Student: The target is beta-N-acetylhexosaminidase from Sphingobacteriaceae.

Target sequence: MGSSNKVEFTVLPRVLALSEIAWTQPEKKNWKNFSEQRAANQLAKLDQTNTFYRVPEVYGITDTTVYASEYTIRGLKPSVEGAKIYYTLDNYDPSELDLEYTGPVKITVPNSKERVFKAVVVTPSGKRSNYIRVNIINTKK

Starting binder sequence: PSEDAIRRFVREVKIRLIALRKSQGRPLSKRSIEQVIAEIHREFFGNLPISEEVREELNFMLDDLDQMGYLQ

Backbone model:
């Protein structure tokens, strides 16, 4: 093997399996929505049995930081069918005692301040996800 | 009052207002909001007058609730 790079990068079976999993349904953006809805329906059935399971975090958002004077949270979906999303803007960890997400939430941040949006999924049986967190930082002086 | 005491007080008011809104199923009246604030302020701070710092933090929280349609 004179050109050692070409000869021996034989992809390991484990790497092929990971690549093949990652490639499954790669061109279909709707596949993510189908998978999420199917999972949400399956977890809703499990929730009715009061069986222990991990509630997935809110769909439609990921932990991130945004630099802006205002930001609108939108497109959130519960990870379990029939579950509700609760959120805080005051940096407390959210629970079902907090504000319910029912549509877009506009967050205005004073100059030189920041705000933290946190949200959780709470199921009909009372199970709760880990929270997602969005920091919104207004650097304007 | 300390910043931590103010934060706990404002949090308690907020939670009580959210619970009241959910219980009655309609936006809260100014009278109801003032009654909750007065009751909880007495629990936290007794007969002290509402300080400027407390008032500012309350108003900031109330603006959030107003945006969400919780207040009349």
């Amino acid at each position: 093997m004179g050109s050692s790079n070409k000869v021996e990068f034989t992809v390991l079976p484990r790497v092929l399996a990971l690549s093949e999993i990652a490639w499954t349904q790669p061109e279909k953006k709707n596949w993510k929505n189908f998978s999420e809805q199917r999972a949400a329906n399956q977890l809703a059935k499990l929730d009715q049995t009061n069986t222990f399971y991990r509630v997935p975090e809110v769909y439609g958002i990921t932990d991130t930081t945004v630099y802006a004077s205002e930001y609108t949270i939108r497109g959130l979906k519960p990870s379990v069918e029939g579950a509700k999303i609760y959120y805080t803007l005051d940096n407390y960890d959210p629970s079902e005692l907090d504000l319910e997400y029912t549509g877009p939430v506009k967050i205005t941040v004073p100059n030189s301040k920041e705000r933290v949006f946190k949200a959780v999924v709470v199921t009909p049986s009372g199970k709760r996800s880990n929270y997602i967190r969005v920091n919104i930082i207004n650097t304007k002086k | 009052p300390s910043e931590d005491a103010i934060r706990r007080f404002v949090r308690e008011v907020k939670i009580r207002l959210i619970a009241l809104r959910k219980s009655q199923g309609r936006p809260l009246s100014k009278r109801s909001i003032e009654q909750v604030i007065a009751e909880i302020h007495r629990e936290f701070f007794g007969n002290l007058p509402i300080s400027e710092e407390v008032r500012e933090e309350l108003n900031f929280m109330l603006d959030d609730l107003d945006q969400m349609g919780y207040l009349q």

Tutor: The structures, and whether each change helps or harms binding, are computed predictions that no measurement has confirmed.

Student: The first step changes the binder's F to M at position 60 and Q to W at position 67. What happens?

Tutor: This is expected to be a weaker binder, so the starting sequence remains the working design. Both positions lie in helix 3. M60 still rests against the target's R115. W67 leans on the target's K106 but lacks glutamine's hydrogen bond to that residue's backbone, a possible cost. The binder's R7 also leaves the target's Y92.

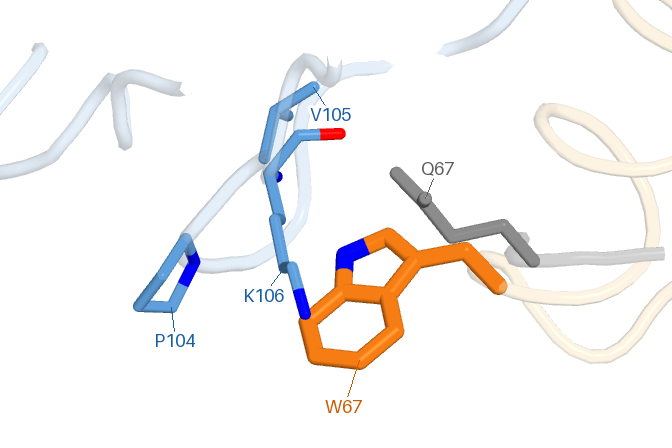
Q to W at position 67 near the target's P104, V105 and K106, with the old side chain gray, the new one orange and target residues blue. Each close-up shows one of several predicted models, with close polar atoms joined by dashes; the text goes by what most predictions agree on, which may be fewer bonds.

Student: What about R to N at position 8, with M to F at position 68?

Tutor: A weaker binder is expected, and both are discarded. In helix 1, N8 hydrogen-bonds to the target's Y92, which arginine only grazed. F68 extends methionine's contact with the target's V105 to L89 and L99, but the binder's L65 loses L99. The rigid ring may crowd its neighbor.

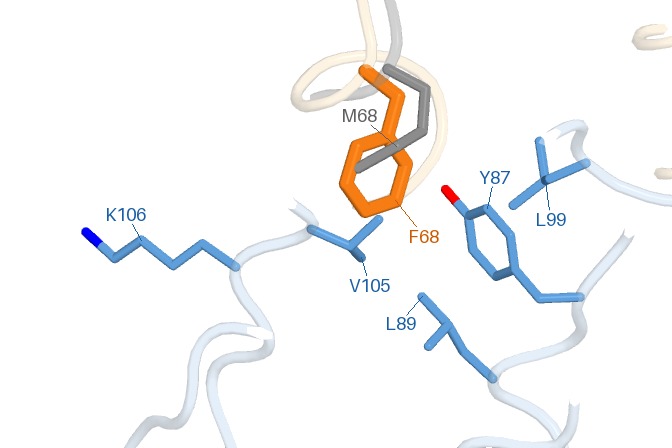
M to F at position 68, with the target's Y87, L89, L99, V105 and K106.

Student: And D to Y at position 64?

Tutor: Predicted binding is about the same, so D64 stays. Tyrosine gives up the salt bridge to the target's R115 while lying against L89, D90, L99 and R115. The binder's D63 takes over that bridge, and other polar contacts rearrange, so gains and losses may cancel.

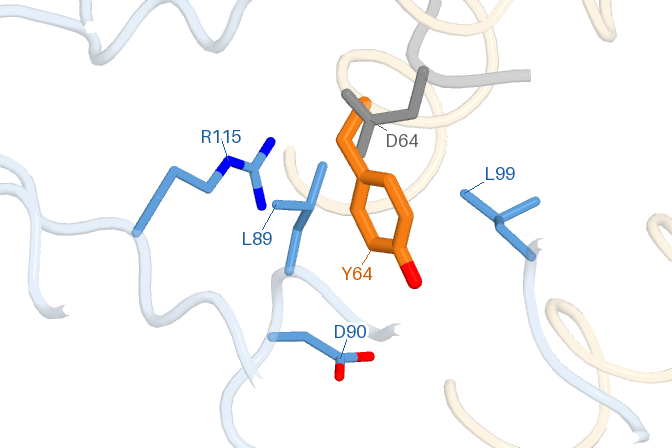
D to Y at position 64, with the target's L89, D90, L99 and R115.

Student: What does M to A at position 68 do?

Tutor: It is expected to make a much stronger binder, and this becomes the working design. Methionine sat against the target's V105, whereas alanine just brushes Y87 and L99. That hardly explains so large a gain, but I infer that a small side chain lets helix 3 settle more comfortably against the target.

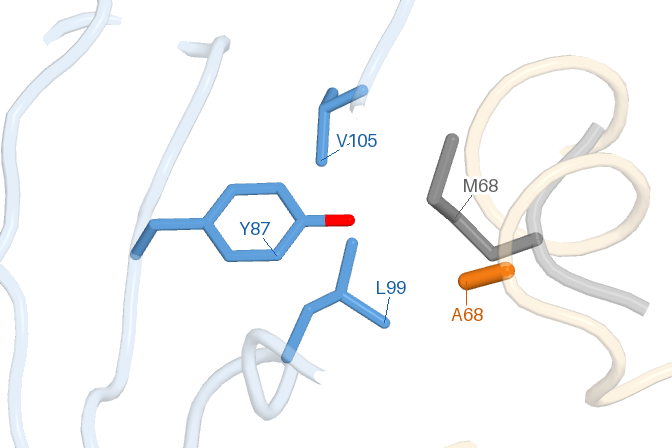
M to A at position 68, with the target's Y87, L99 and V105.

Student: How about A to G at position 38?

Tutor: Expect a binder of similar strength, so alanine is retained. This helix 2 position makes no lasting contact with the target in either form. Glycine tends to destabilize helices, but no penalty shows here.

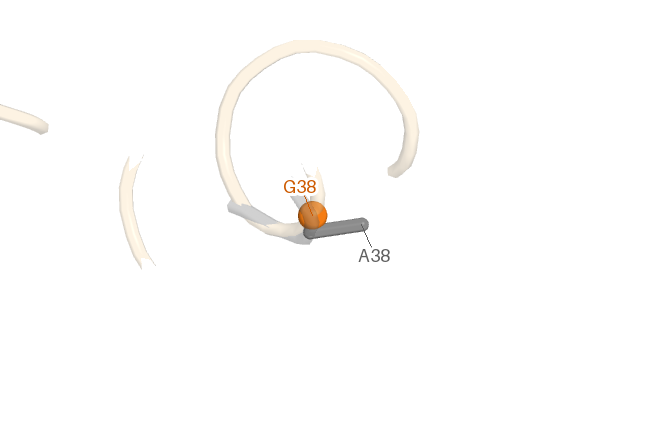
A to G at position 38, with no target residue near enough to draw.

Student: And D to A at position 66?

Tutor: The prediction is essentially unchanged, and D66 stays. Although it belongs to helix 3, neither side chain engages the target, which probably makes its charge dispensable.

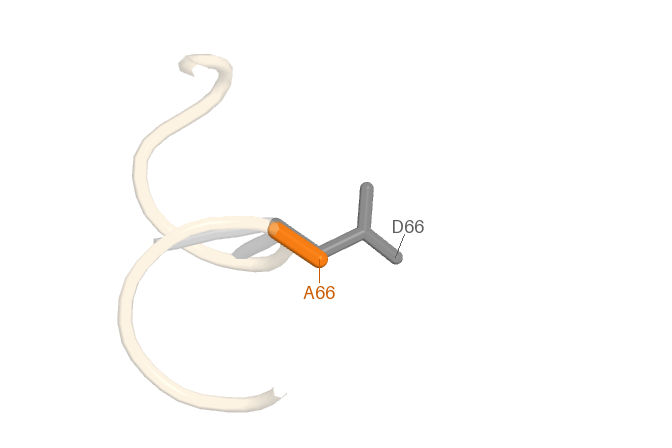
D to A at position 66, with no target residue near enough to draw.

Student: What comes of F to L at position 60, with Y to I at position 70?

Tutor: The pair is expected to give a stronger binder, and both join A68 in the working design. L60 meets the target's P110 and R115, as phenylalanine did. I70, in the loop after helix 3, keeps tyrosine's contact with the target's L99. The binder's Q67 now reaches V105, and its A68 settles against L99. Trimmer hydrophobic side chains may allow a closer fit, though neither substitution can be credited alone.

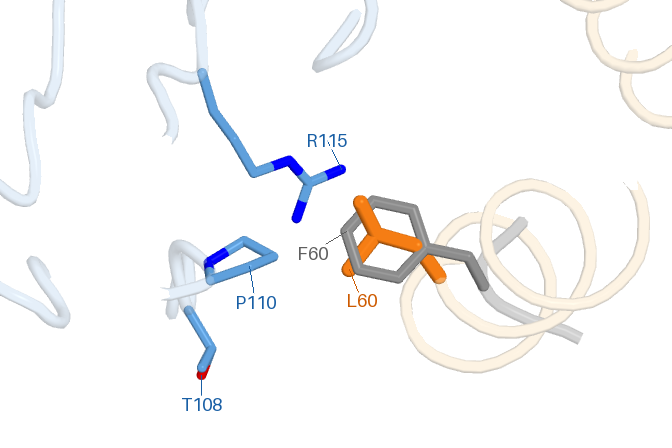
F to L at position 60, with the target's T108, P110 and R115.

Student: Suppose we change A to M at position 68?

Tutor: Then a weaker binder is expected, and alanine stays. Methionine touches the target's L99 just as alanine does, but the binder's Q67 loses the target's V105 and its I70 loses L99. This supports the idea that bulk here holds the neighbors away.

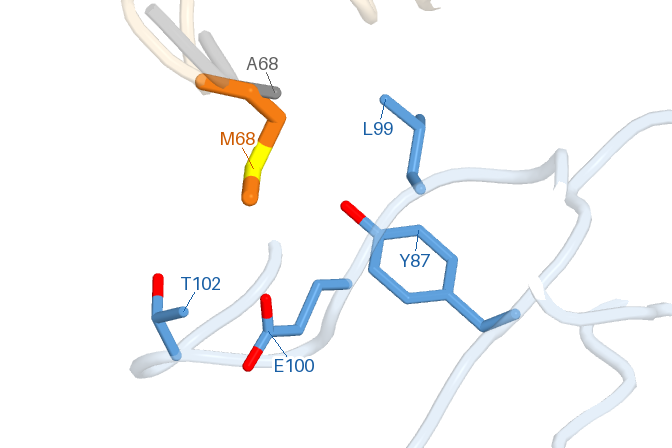
A to M at position 68, with the target's Y87, L99, E100 and T102.

Student: What about K to R at position 14 and L to M at position 65?

Tutor: Neither a stronger nor a weaker binder is expected, so the pair is not kept. R14 preserves lysine's salt bridges from helix 1 to the target's D90 and D98, and M65 preserves leucine's contact with L99. The binder's R11 loses its bridges to those aspartates, while its R7 gains a hydrogen bond to the D90 backbone, perhaps in compensation.

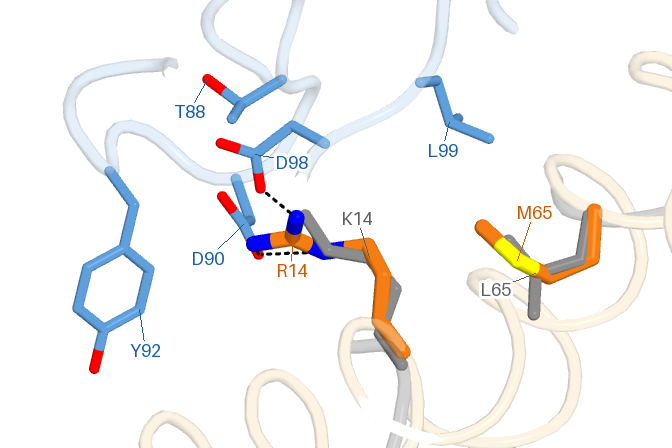
K to R at position 14 and L to M at position 65, with the target's T88, D90, Y92, D98 and L99.

Student: And I to S at position 15, with I to V at position 70?

Tutor: That is expected to be a weaker binder, so both isoleucines remain. Small, polar serine gives up helix 1's contact with the target's L97, and the shorter valine scarcely reaches L99. Either loss of hydrophobic contact could be responsible.

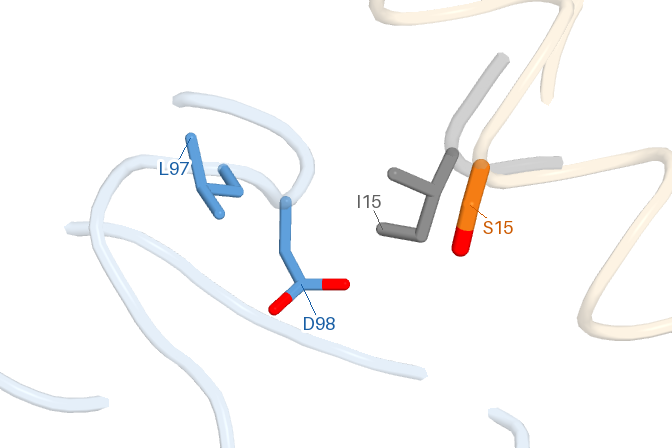
I to S at position 15, with the target's L97 and D98.

Student: How does I to M at position 18 fare, with L to V at position 60?

Tutor: Predicted binding weakens, and neither is adopted. M18 in helix 1 still lies against the target's D98 and L99, but V60 only skims P110 and R115, which leucine covered. The binder's I15, K22 and Q67 also lose contacts with the target's L97, E96 and V105, respectively. Valine may be too short, or methionine may shift helix 1.

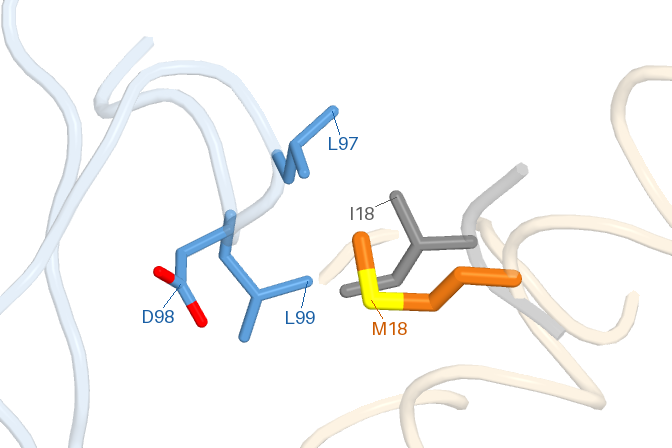
I to M at position 18, with the target's L97, D98 and L99.

Student: What of L to F at position 60 and Q to K at position 67?

Tutor: We expect a weaker binder and keep the working design. F60 touches the same target residues as leucine, P110 and R115. K67 abandons glutamine's contacts with the target's V105 and K106, including the backbone hydrogen bond, and merely grazes T108. A positive charge may sit poorly near K106, though phenylalanine could share the blame.

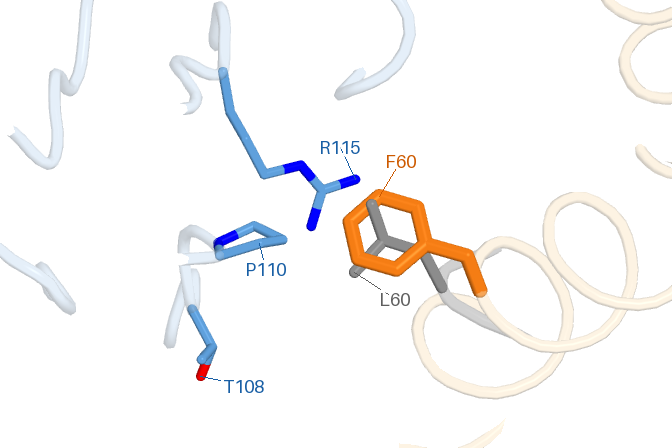
L to F at position 60, with the target's T108, P110 and R115.

Student: And K to E at position 30?

Tutor: A comparable binder is expected, so K30 stays. Both side chains sit in helix 2, clear of the target, which probably explains why reversing the charge matters little. The binder's R7 slips off the target's Y92 without evident cost.

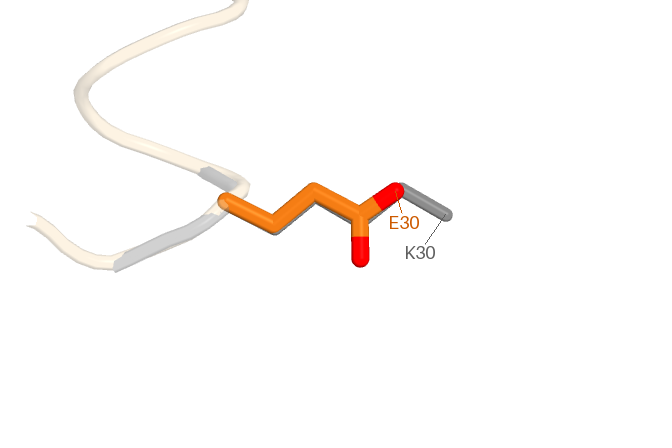
K to E at position 30, with no target residue near enough to draw.

Student: What happens with A to Y at position 68?

Tutor: The result is expected to be a much weaker binder, and alanine remains. Tyrosine keeps the contact with the target's L99 and adds packing and a hydrogen bond with Y87. However, the binder's Q67 no longer nestles against V105 and K106, and its I70 loses L99. The ring seems to make its own contacts at its neighbors' expense.

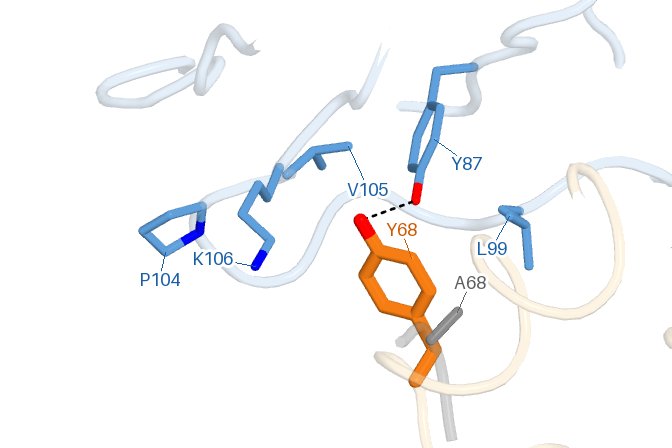
A to Y at position 68, with the target's Y87, L99, P104, V105 and K106.

Student: How about R to F at position 8, with Q to W at position 67?

Tutor: A far weaker binder is expected, so both are dropped. F8 lies against the target's Y92, which R8 hardly reached, while the binder's R7 loses it. W67 keeps contact with the target's V105 and K106, but its hydrogen bond goes to the backbone of P104 instead of K106. These contacts don't explain the size of the drop.

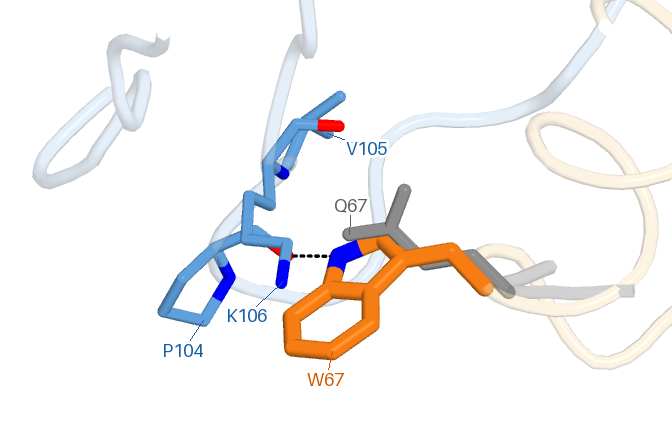
Q to W at position 67, with the target's P104, V105 and K106.

Student: And R to N at position 11, with K to E at position 14?

Tutor: This is expected to be a much weaker binder, and it is set aside. The model cannot place it reliably on the target, so its contacts are unknown. R11 and K14 both formed salt bridges with the target's D90 and D98. Removing their positive charges and adding a negative one plausibly turns attraction into repulsion.

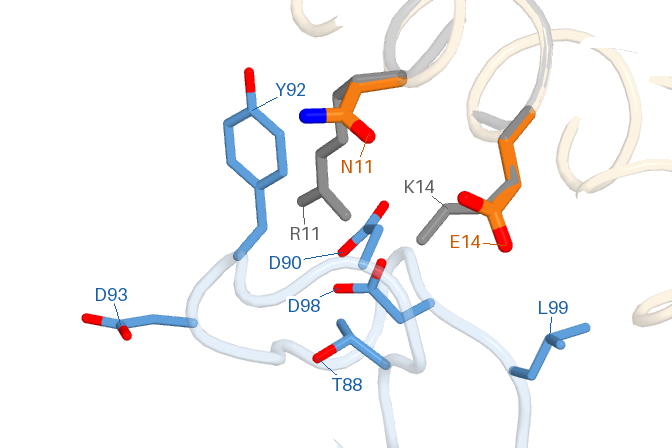
R to N at position 11 and K to E at position 14, overlaid on the earlier design's pose, with the target's T88, D90, Y92, D93, D98 and L99.

Student: What about K to N at position 22 and D to S at position 64?

Tutor: Predicted binding falls sharply, so neither is kept. The shorter N22 loses lysine's hydrogen bond from helix 1 to the target's E96 backbone. S64 loses the salt bridge to the target's R115 and only brushes L89 and L99. Since tyrosine was tolerated at position 64, any cost there may involve lost packing as well as lost charge.

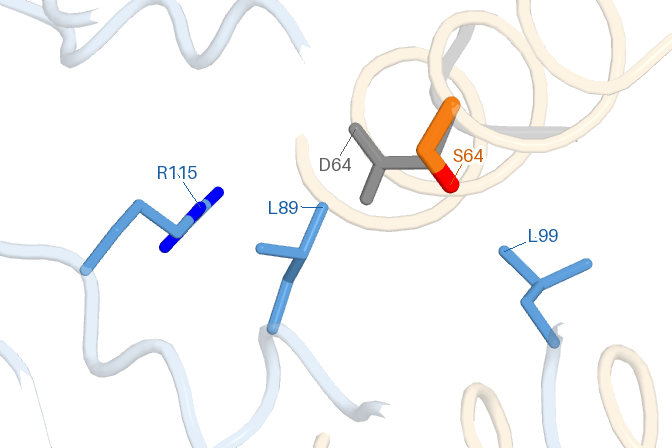
D to S at position 64, with the target's L89, L99 and R115.

Student: And R to K at position 11?

Tutor: It is expected to bind about equally well, and arginine stays. Lysine keeps the contact with the target's Y92 but loses the salt bridges to D90 and D98. Those bridges seem dispensable, perhaps because the binder's K14 still serves the acidic patch.

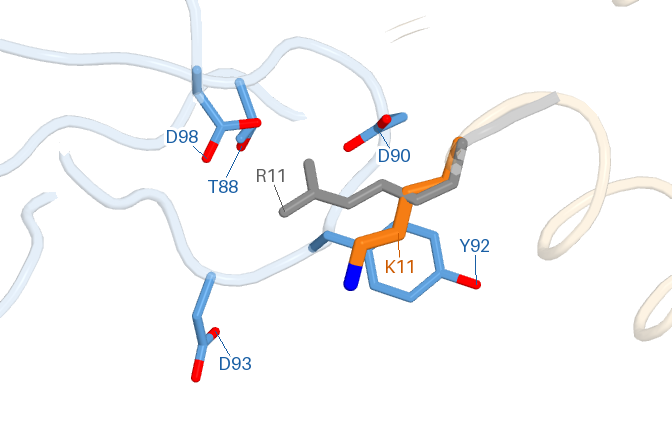
R to K at position 11, with the target's T88, D90, Y92, D93 and D98.

Student: Which design is best overall?

Tutor: The working design, carrying M to A at position 68, F to L at position 60 and Y to I at position 70. It is expected to be a much stronger binder than the starting design, and its interface is modelled with confidence.

Final sequence: PSEDAIRRFVREVKIRLIALRKSQGRPLSKRSIEQVIAEIHREFFGNLPISEEVREELNLMLDDLDQAGILQ

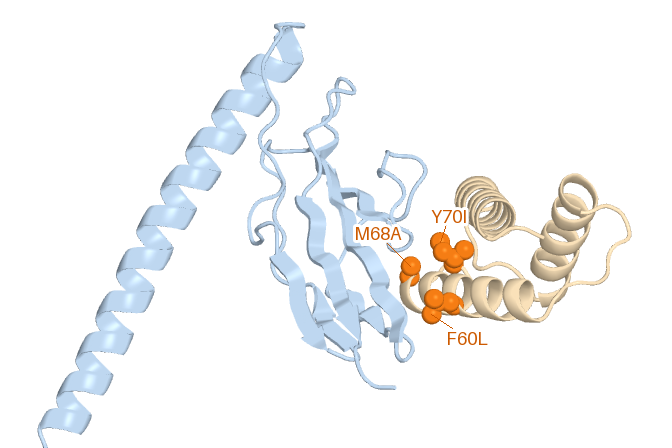
The final complex, with the target pale blue, the binder pale orange and side chains that differ from the start as orange spheres.

Student: So what does this target want from a binder?

Tutor: The predictions favor an interface built from helices 1 and 3, though paired substitutions leave some individual preferences uncertain. On helix 1, they favor positive side chains at positions 11 and 14 facing the target's D90 and D98, isoleucines at 15 and 18 against its L97 to L99 stretch, and a lysine at 22 reaching its E96 backbone.

On helix 3, they favor leucine at 60 against the target's P110 and R115, aspartate or tyrosine at 64 beside L89 and R115, and glutamine at 67 for the K106 backbone. The target's L99 suits hydrophobic partners: leucine or methionine at 65, isoleucine at 70 and, most clearly, a small alanine at 68. Positions 30, 38 and 66 appear tolerant.

The predictions argue against bulk at 68, tryptophan or lysine at 67, negative charge facing the target's aspartates, and shortening side chains until they no longer reach their partners.